Editing a nanobody against a probable ferredoxin from Blastopirellula

Target sequence: MPNWVRVAAISEVPADGGLERVVAGRIIGLFCVDDRYFAIDGICAHQGGPVGKGGICGAIVTCPWHGWQYDVTSGKHELSEIRQQTFPVERRGDDLFVDMEERS

Starting nanobody sequence: QVQLVESGGGSVQAGGSLRLSCAASGYTISDLSFGWFRQAPGKEREGVAALIGIFGYPYYADSVKGRFTVSLDNAKNTVYLQMNSLKPEDTALYYCAAHEGFGGRLFVPDFYDYWGQGTQVTVSA

The predicted pose of the binder on its target:
Amino acid sequence: MPNWVRVAAISEVPADGGLERVVAGRIIGLFCVDDRYFAIDGICAHQGGPVGKGGICGAIVTCPWHGWQYDVTSGKHELSEIRQQTFPVERRGDDLFVDMEERS
Amino acid sequence: QVQLVESGGGSVQAGGSLRLSCAASGYTISDLSFGWFRQAPGKEREGVAALIGIFGYPYYADSVKGRFTVSLDNAKNTVYLQMNSLKPEDTALYYCAAHEGFGGRLFVPDFYDYWGQGTQVTVSA
């Protein structure tokens, strides 16, 4: 069953980086790419850096600690098979909702 | 096996401070993710603060942000929770928890495999 949680107003999401939120006990990074919104695990799979606060260029976020780069639309690391977990996002008016249901 | 022992709990007046300690054994703390949780009577256990090993960026629940600080002492293999400007609402049994590795489920209790026995913090008006 989906678990939709309001996480932010759309105006809070930076154009050039991520918005970090604690949602249902998880650290989530929210990103805007071409007026669409994406959510990924905000903790870098590499060594725990705050990728949810990373700078973004196009769909590619860069973790501020070691520079690992991930596509926020898929969670995939650009140079390996490692991926950040992703979460469905819905825009409802001026608000963003994220489905926090656990999926493998 | 990771063993966790909390200490530093006690009673304090509102506005006071306490420092909780969580001594870890069996693993180097830089290999662990840590969470501080609390449980007040009749309430669910809730995450308070988290730290990812020696390199961790700290995370805080909104209710404690600006008042609590999580830190570590690698030489003593110990994680600390400095609690300032305490309120009666902070009264709870405080737990240290650990997970081998890293991940974003820092405030989800099921993420953690190892738990301390808890230390009581009581804040009177």
């Amino acid at each position: 069953m989906p678990n939709w949680v309001r996480v932010a107003a759309i105006s809070e999401v930076p154009a050039d980086g991520g918005l970090e939120r604690v949602v249902a006990g998880r650290i989530i990074g929210l990103f805007c790419v071409d007026d669409r919104y994406f959510a990924i695990d905000g903790i870098c799979a590499h060594q725990g850096g705050p990728v949810g606060k990373g700078g973004i260029c196009g769909a590619i976020v860069t973790c501020p600690w070691h520079g690992w780069q991930y596509d926020v639309t898929s969670g995939k690391h650009e140079l390996s098979e490692i991926r950040q977990q992703t979460f469905p996002v819905e825009r409802r008016g001026d608000d963003l909702f994220v489905d926090m249901e656990e999926r493998s | 096996q990771v063993q966790l022992v909390e200490s530093g709990g006690g009673s304090v007046q509102a506005g006071g401070s306490l420092r909780l300690s969580c001594a870890a054994s069996g693993y180097t703390i830089s290999d662990l993710s840590f969470g501080w949780f609390r449980q007040a009577p009749g309430k669910e256990r809730e995450g308070v603060a988290a730290l990812i090993g020696i390199f961790g960026y700290p995370y805080y629940a909104d209710s404690v942000k600006g008042r609590f600080t999580v830190s570590l002492d690698n030489a003593k293999n110990t994680v600390y929770l400095q609690m300032n400007s305490l309120k009666p609402e902070d009264t709870a049994l405080y737990y240290c928890a650990a997970h081998e590795g890293f991940g974003g489920r820092l405030f989800v209790p099921d993420f953690y495999d190892y738990w301390g026995q808890g230390t009581q913090v009581t804040v009177s008006a």

All structures and outcomes here came from a prediction model, and none was tested experimentally. Residues are numbered sequentially along each chain, not by an antibody scheme.

The site combined strand residues, including the target's V22, R26 and I27, with loops carrying I43, Q47, G48 and W65. The nanobody's CDR3 made backbone hydrogen bonds to target G25, I27 and D41, while its CDR2 reached target E20, I43, K53 and W65. Each design was made from, and compared with, the baseline, meaning the best sequence up to that point.

The first design paired I52L and I54P in CDR2. I52 had rested against target I43 and G48, while I54 had no consistent contact. Predicted affinity fell. The model could not place this variant reliably, so there were no contacts to explain the drop or assign it to either edit.

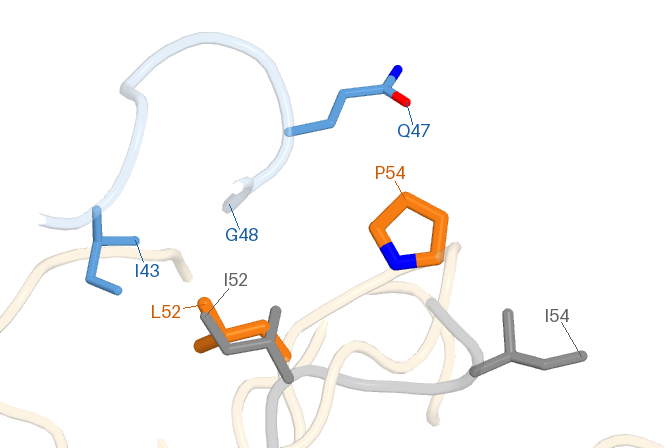
I52L and I54P near target I43, Q47 and G48, with old side chains in gray, new ones in orange and target residues in blue. The close-ups each come from a single predicted structure, whose polar contacts are dashed; only those that persist from model to model count as bonds in the text.

Next, I52H was combined with F107T. In CDR3, F107 had lain against target V22 and G25 and formed a backbone hydrogen bond with G25. The pair was expected to reduce affinity, and its pose was uncertain. Both edits made a hydrophobic contact residue more polar, and either could have been responsible.

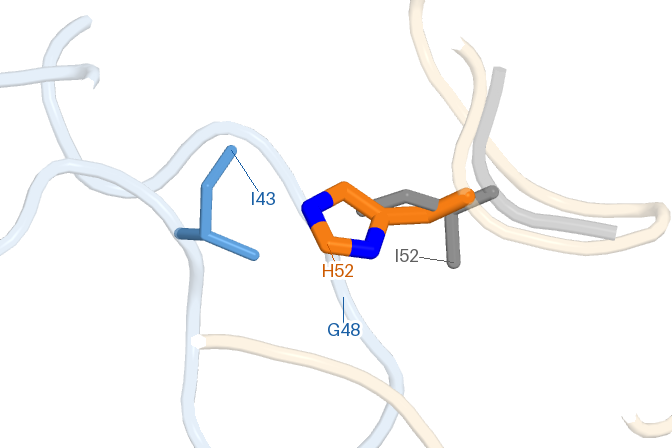
I52H overlaid on the baseline pose, near target I43 and G48.

G56I and L106E followed. G56 in CDR2 had only grazed target W65, whereas L106 in CDR3 had packed against target I27 and I43. Predicted affinity fell, with no dependable pose. A carboxylate beside two isoleucines would be costly to bury, although the added bulk at 56 may also have mattered.

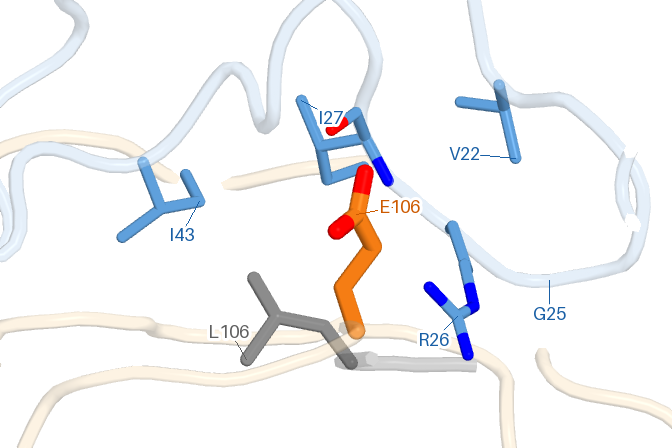
L106E overlaid on the baseline pose, near target V22, I27 and I43.

Another design joined F55G in CDR2 with V108L in CDR3. F55 had leaned on target W65, and V108 on target G25. Predicted affinity rose, and both edits entered the baseline. G55 hardly reached W65, while L108 kept the G25 contact. Nearby, the nanobody's I54 picked up target Q47 and its I52 let go of target I43. The ring at 55 was evidently dispensable, but whether the gain came from a freer CDR2 or from the longer leucine remained open.

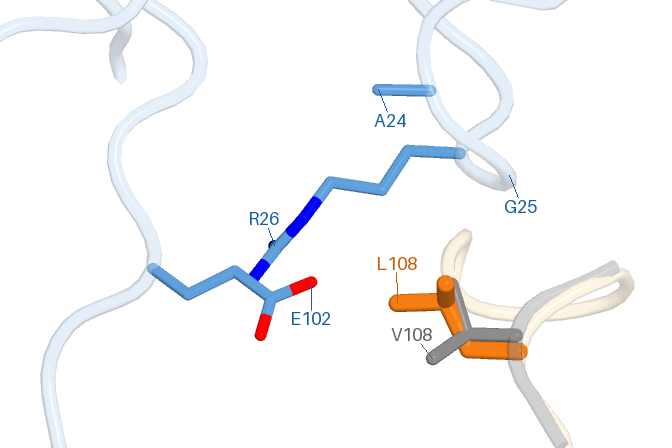
V108L beside target A24, G25 and R26.

G103N changed a CDR3 glycine that only brushed target D41 and I43. This edit was expected to enhance affinity and was carried forward. N103 touched those residues just as lightly, but the nanobody's L108 now also packed against target R26. The benefit may have been indirect, since replacing a flexible glycine can steady a loop.

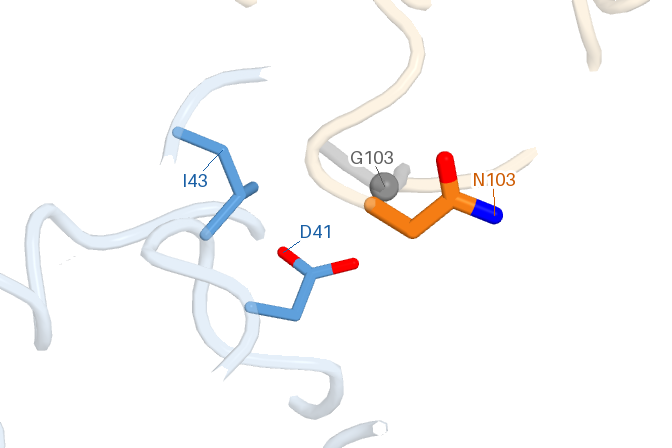
G103N near target D41 and I43.

N103G then restored that glycine, alongside F107P. In this baseline, F107 lay against target G25 and I27 and kept its backbone bond to G25. Predicted affinity fell sharply, and no reliable pose emerged. Glycine at 103 had supported a pose before, making proline the likelier main cause. It removes the aromatic ring, restricts the backbone and has no amide hydrogen to donate.

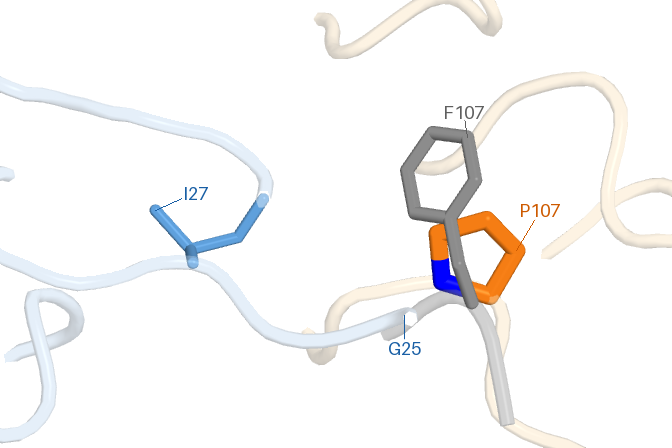
F107P overlaid on the baseline pose, near target G25 and I27.

L108F enlarged the side chain resting on target G25 and R26. The change was expected to reduce affinity. F108 touched the same residues, so the contacts offered no explanation, though a rigid ring may have fitted less comfortably than leucine.

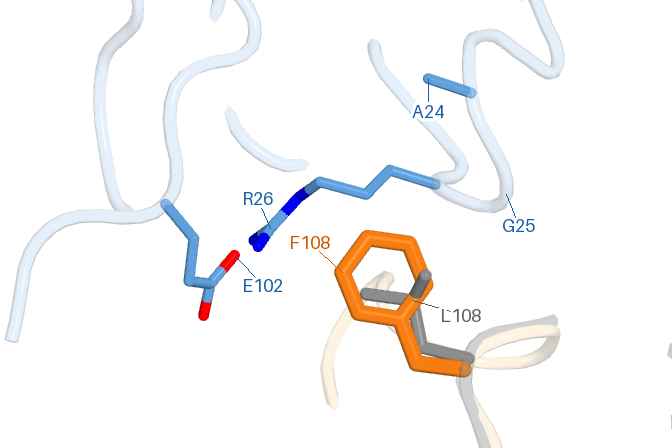
L108F beside target A24, G25 and R26.

I52L and I54P were then applied to the updated baseline, where I52 packed against target G48 and W65, and I54 against target Q47. Predicted affinity fell. L52 sat on target I43 instead, and P54 scarcely reached Q47. The nanobody's Y59 and R105 gained hydrogen bonds to target E20 and Q85, respectively, while its F107 lost target I27. The new bonds apparently did not make up for the altered packing.

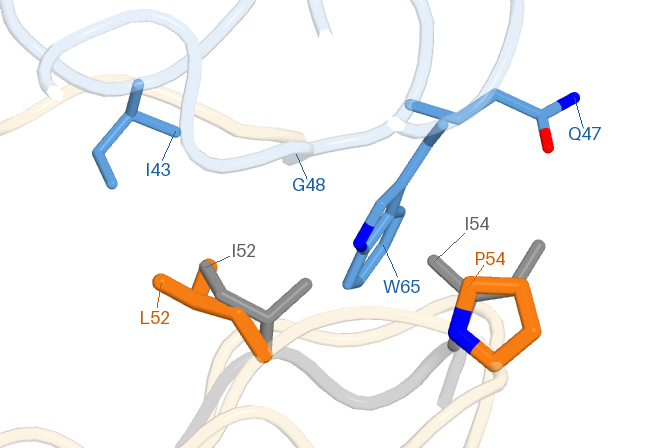
I52L and I54P among target I43, Q47, G48 and W65.

F102L replaced the CDR3 ring that covered target Q47 and G48. A large fall in predicted affinity followed. L102 still reached both residues, but the nanobody's I52 lost its contacts with target G48 and W65. A flat ring can lie closely over the exposed backbone at a glycine, and this one may also have helped position CDR2.

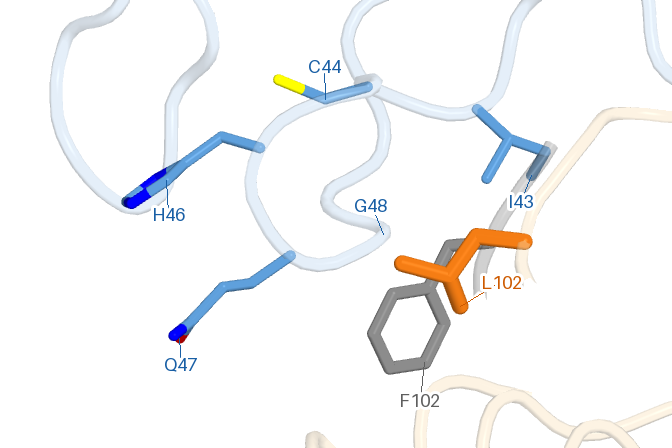
F102L beside target H46, Q47 and G48.

I54P was next made alone, removing the isoleucine that leaned on target Q47. Predicted affinity rose, and the proline joined the baseline. P54 made only glancing contact with Q47, so the gain plausibly came from holding CDR2 in a useful shape. It also implicated I52L in the decline of the recent pair. Leucine branches farther from the backbone than isoleucine and may have fitted less well.

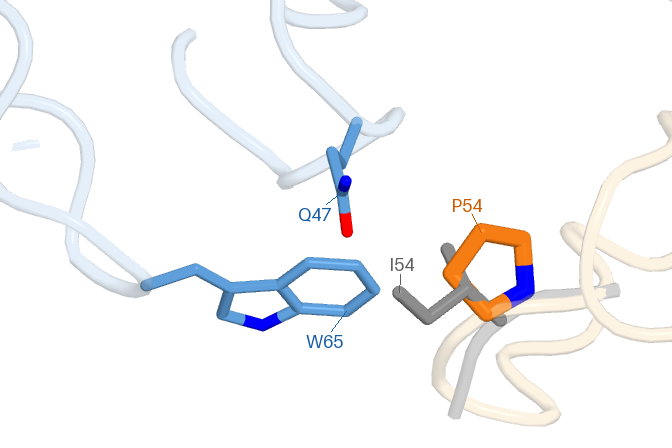
I54P near target Q47 and W65.

P54I undid that edit in a design that also carried F102Y, which added a hydroxyl to the ring on target Q47 and G48. Together they were expected to reduce affinity greatly. I54 regained its Q47 contact, and Y102 kept the contacts of phenylalanine. Losing proline probably explained part of the fall. Its size suggested that the hydroxyl was also unwelcome, perhaps for lack of room or a bonding partner.

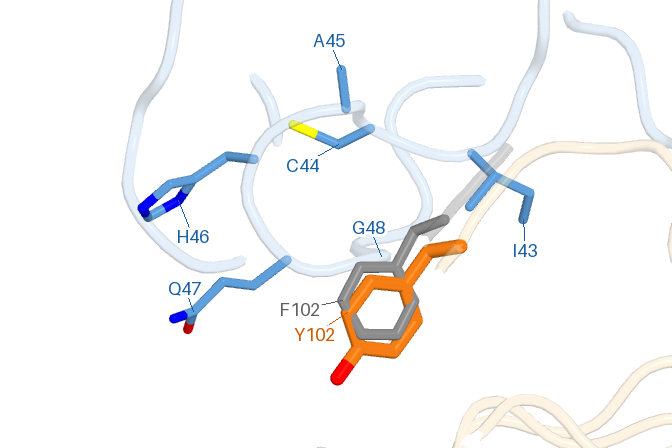
F102Y beside target I43, C44, A45, H46, Q47 and G48.

R105V shortened a CDR3 arginine that lay against target R26, a residue of like charge. Predicted affinity fell steeply, and the model found no convincing pose. Arginines can stack despite their charges, and valine may have lacked the reach to do the same job. Its branching close to the backbone could also have disturbed the loop.

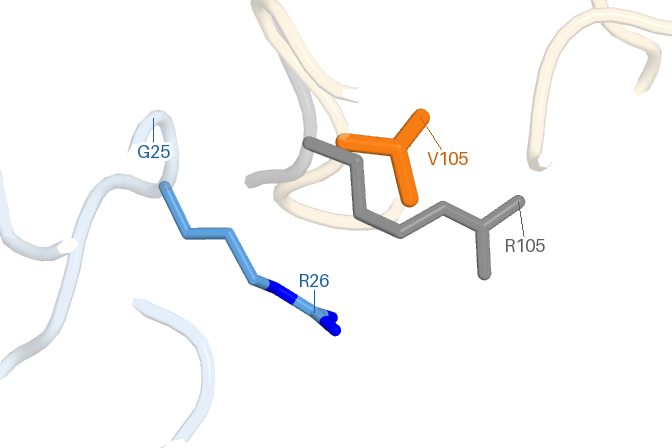
R105V near target G25 and R26.

Y57H altered a CDR2 tyrosine that packed against target P50 and W65 and hydrogen-bonded to target K53. Predicted affinity fell. H57 retained only the W65 contact, and the nanobody's I52 shifted from target W65 to I43. Histidine was probably too short to span this patch as tyrosine had.

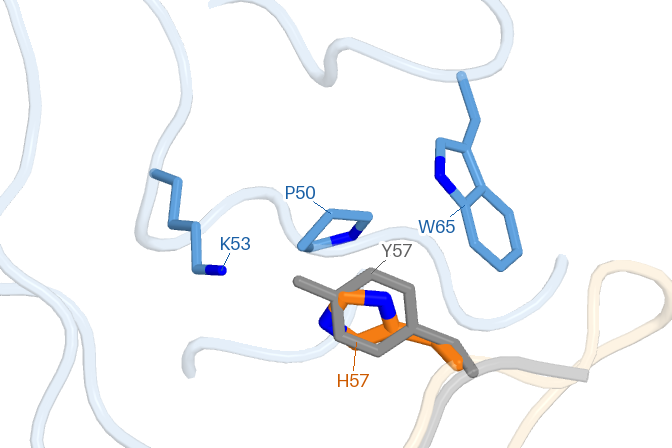
Y57H among target P50, K53 and W65.

F102Y and F107T together changed the ring on target Q47 and G48 and the ring on target V22, G25 and I27. This design was expected to reduce affinity substantially and could not be placed with confidence. Each edit had already appeared in a design that fared worse, but neither was ever tested alone.

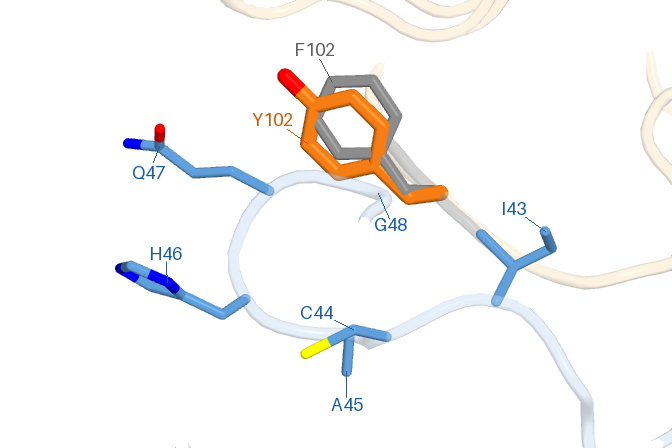
F102Y near target I43, H46, Q47 and G48.

N103S put a smaller polar residue at the position skimming target D41 and I43. Predicted affinity was essentially unchanged, and the baseline kept asparagine. S103 made the same faint contacts, which suggested that the earlier gain came from replacing glycine more than from asparagine's amide.

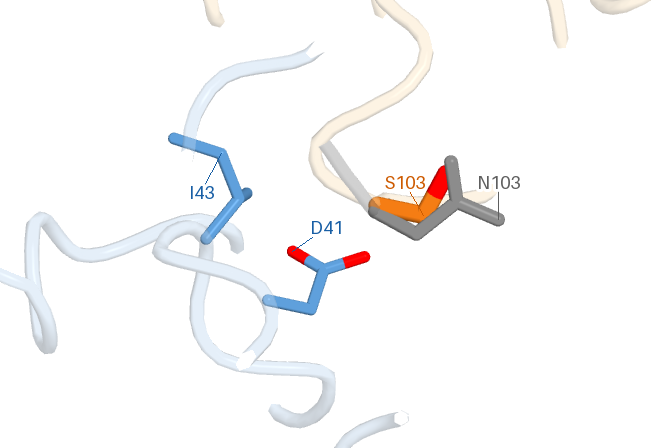
N103S near target D41 and I43.

P54K introduced a long, charged side chain where proline had hardly met target Q47. The edit was expected to reduce affinity. Yet K54 hydrogen-bonded to Q47 and packed against both it and target W65. Lysine and isoleucine each touched the target more than proline and each fared worse, consistent with loop shape mattering most here.

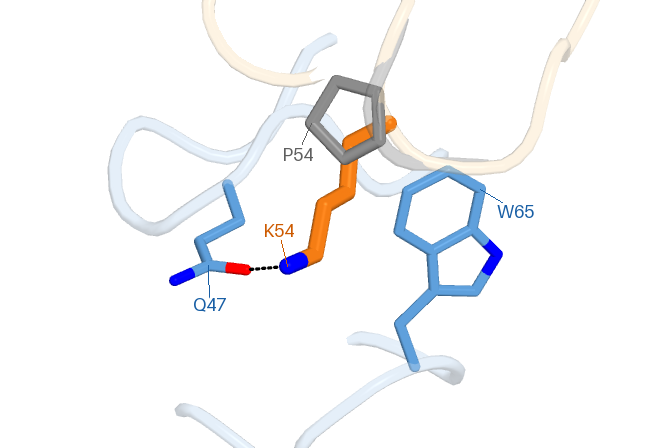
P54K near target Q47 and W65.

G104K added a side chain to the CDR3 glycine whose backbone bonded to target I27 and D41. Predicted affinity fell by a wide margin, leaving no trustworthy pose. Although lysine might have paired with D41, such a close backbone approach probably left no room for it.

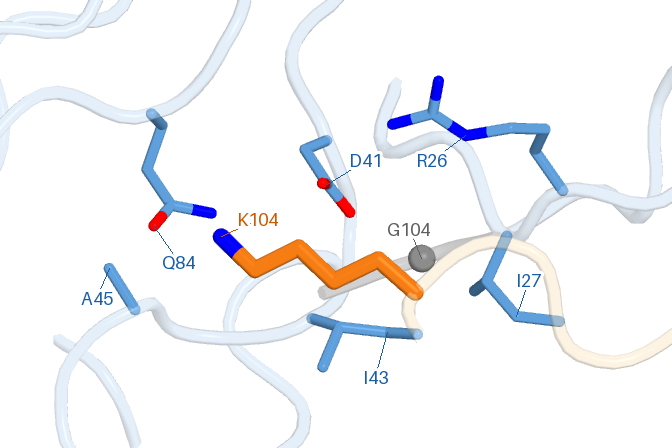
G104K near target R26, I27, D41 and I43.

F34L in CDR1 was paired with G56D in CDR2. Neither old residue made lasting contact with the target in this baseline. Predicted affinity rose, and both edits were kept. The new residues made no lasting contact either, so the interface did not explain the gain. Internal packing or loop shape may have changed, and neither edit could be credited separately.

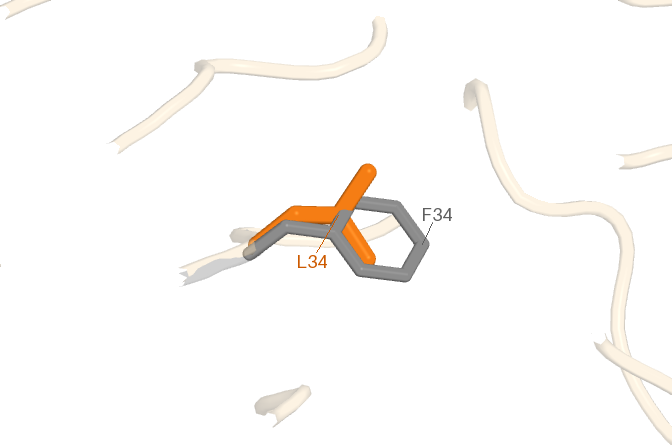
F34L, with no target residue close enough to be drawn.

That design was the best overall, carrying F34L, I54P, F55G, G56D, G103N and V108L. It had a confidently modelled interface and a much higher predicted affinity than the starting nanobody.

Final nanobody sequence: QVQLVESGGGSVQAGGSLRLSCAASGYTISDLSLGWFRQAPGKEREGVAALIGPGDYPYYADSVKGRFTVSLDNAKNTVYLQMNSLKPEDTALYYCAAHEGFNGRLFLPDFYDYWGQGTQVTVSA

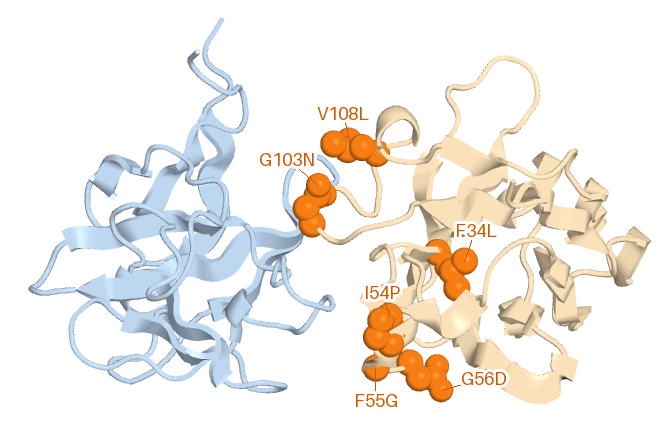
The final complex, with the target in pale blue, the nanobody in pale orange and side chains that differ from the start as orange spheres.

For this target, the predictions favored a CDR3 that lay close along G25 to I27 and held its backbone hydrogen bonds. That meant phenylalanine at 102 over target Q47 and G48, glycine at 104, and a long arginine at 105 beside target R26. Hydrophobic L106 and F107 covered target V22, I27 and I43 between them, and leucine suited 108 better than phenylalanine. In CDR2, the predictions favored isoleucine at 52 against target G48 and W65, and tyrosine at 57 reaching target P50, K53 and W65. The nanobody's Y59 touched target E20, I27 and I43 but was never varied.

At the margins, proline at 54 and a small polar residue at 103 were preferred despite barely meeting the target. The changes to avoid, on these predictions, were bulk at 104, a short side chain at 105 and loss of the ring at 102. Less certainly, because they came in pairs, polar replacements at 52, 102, 106 and 107 and proline at 107 were also disfavored.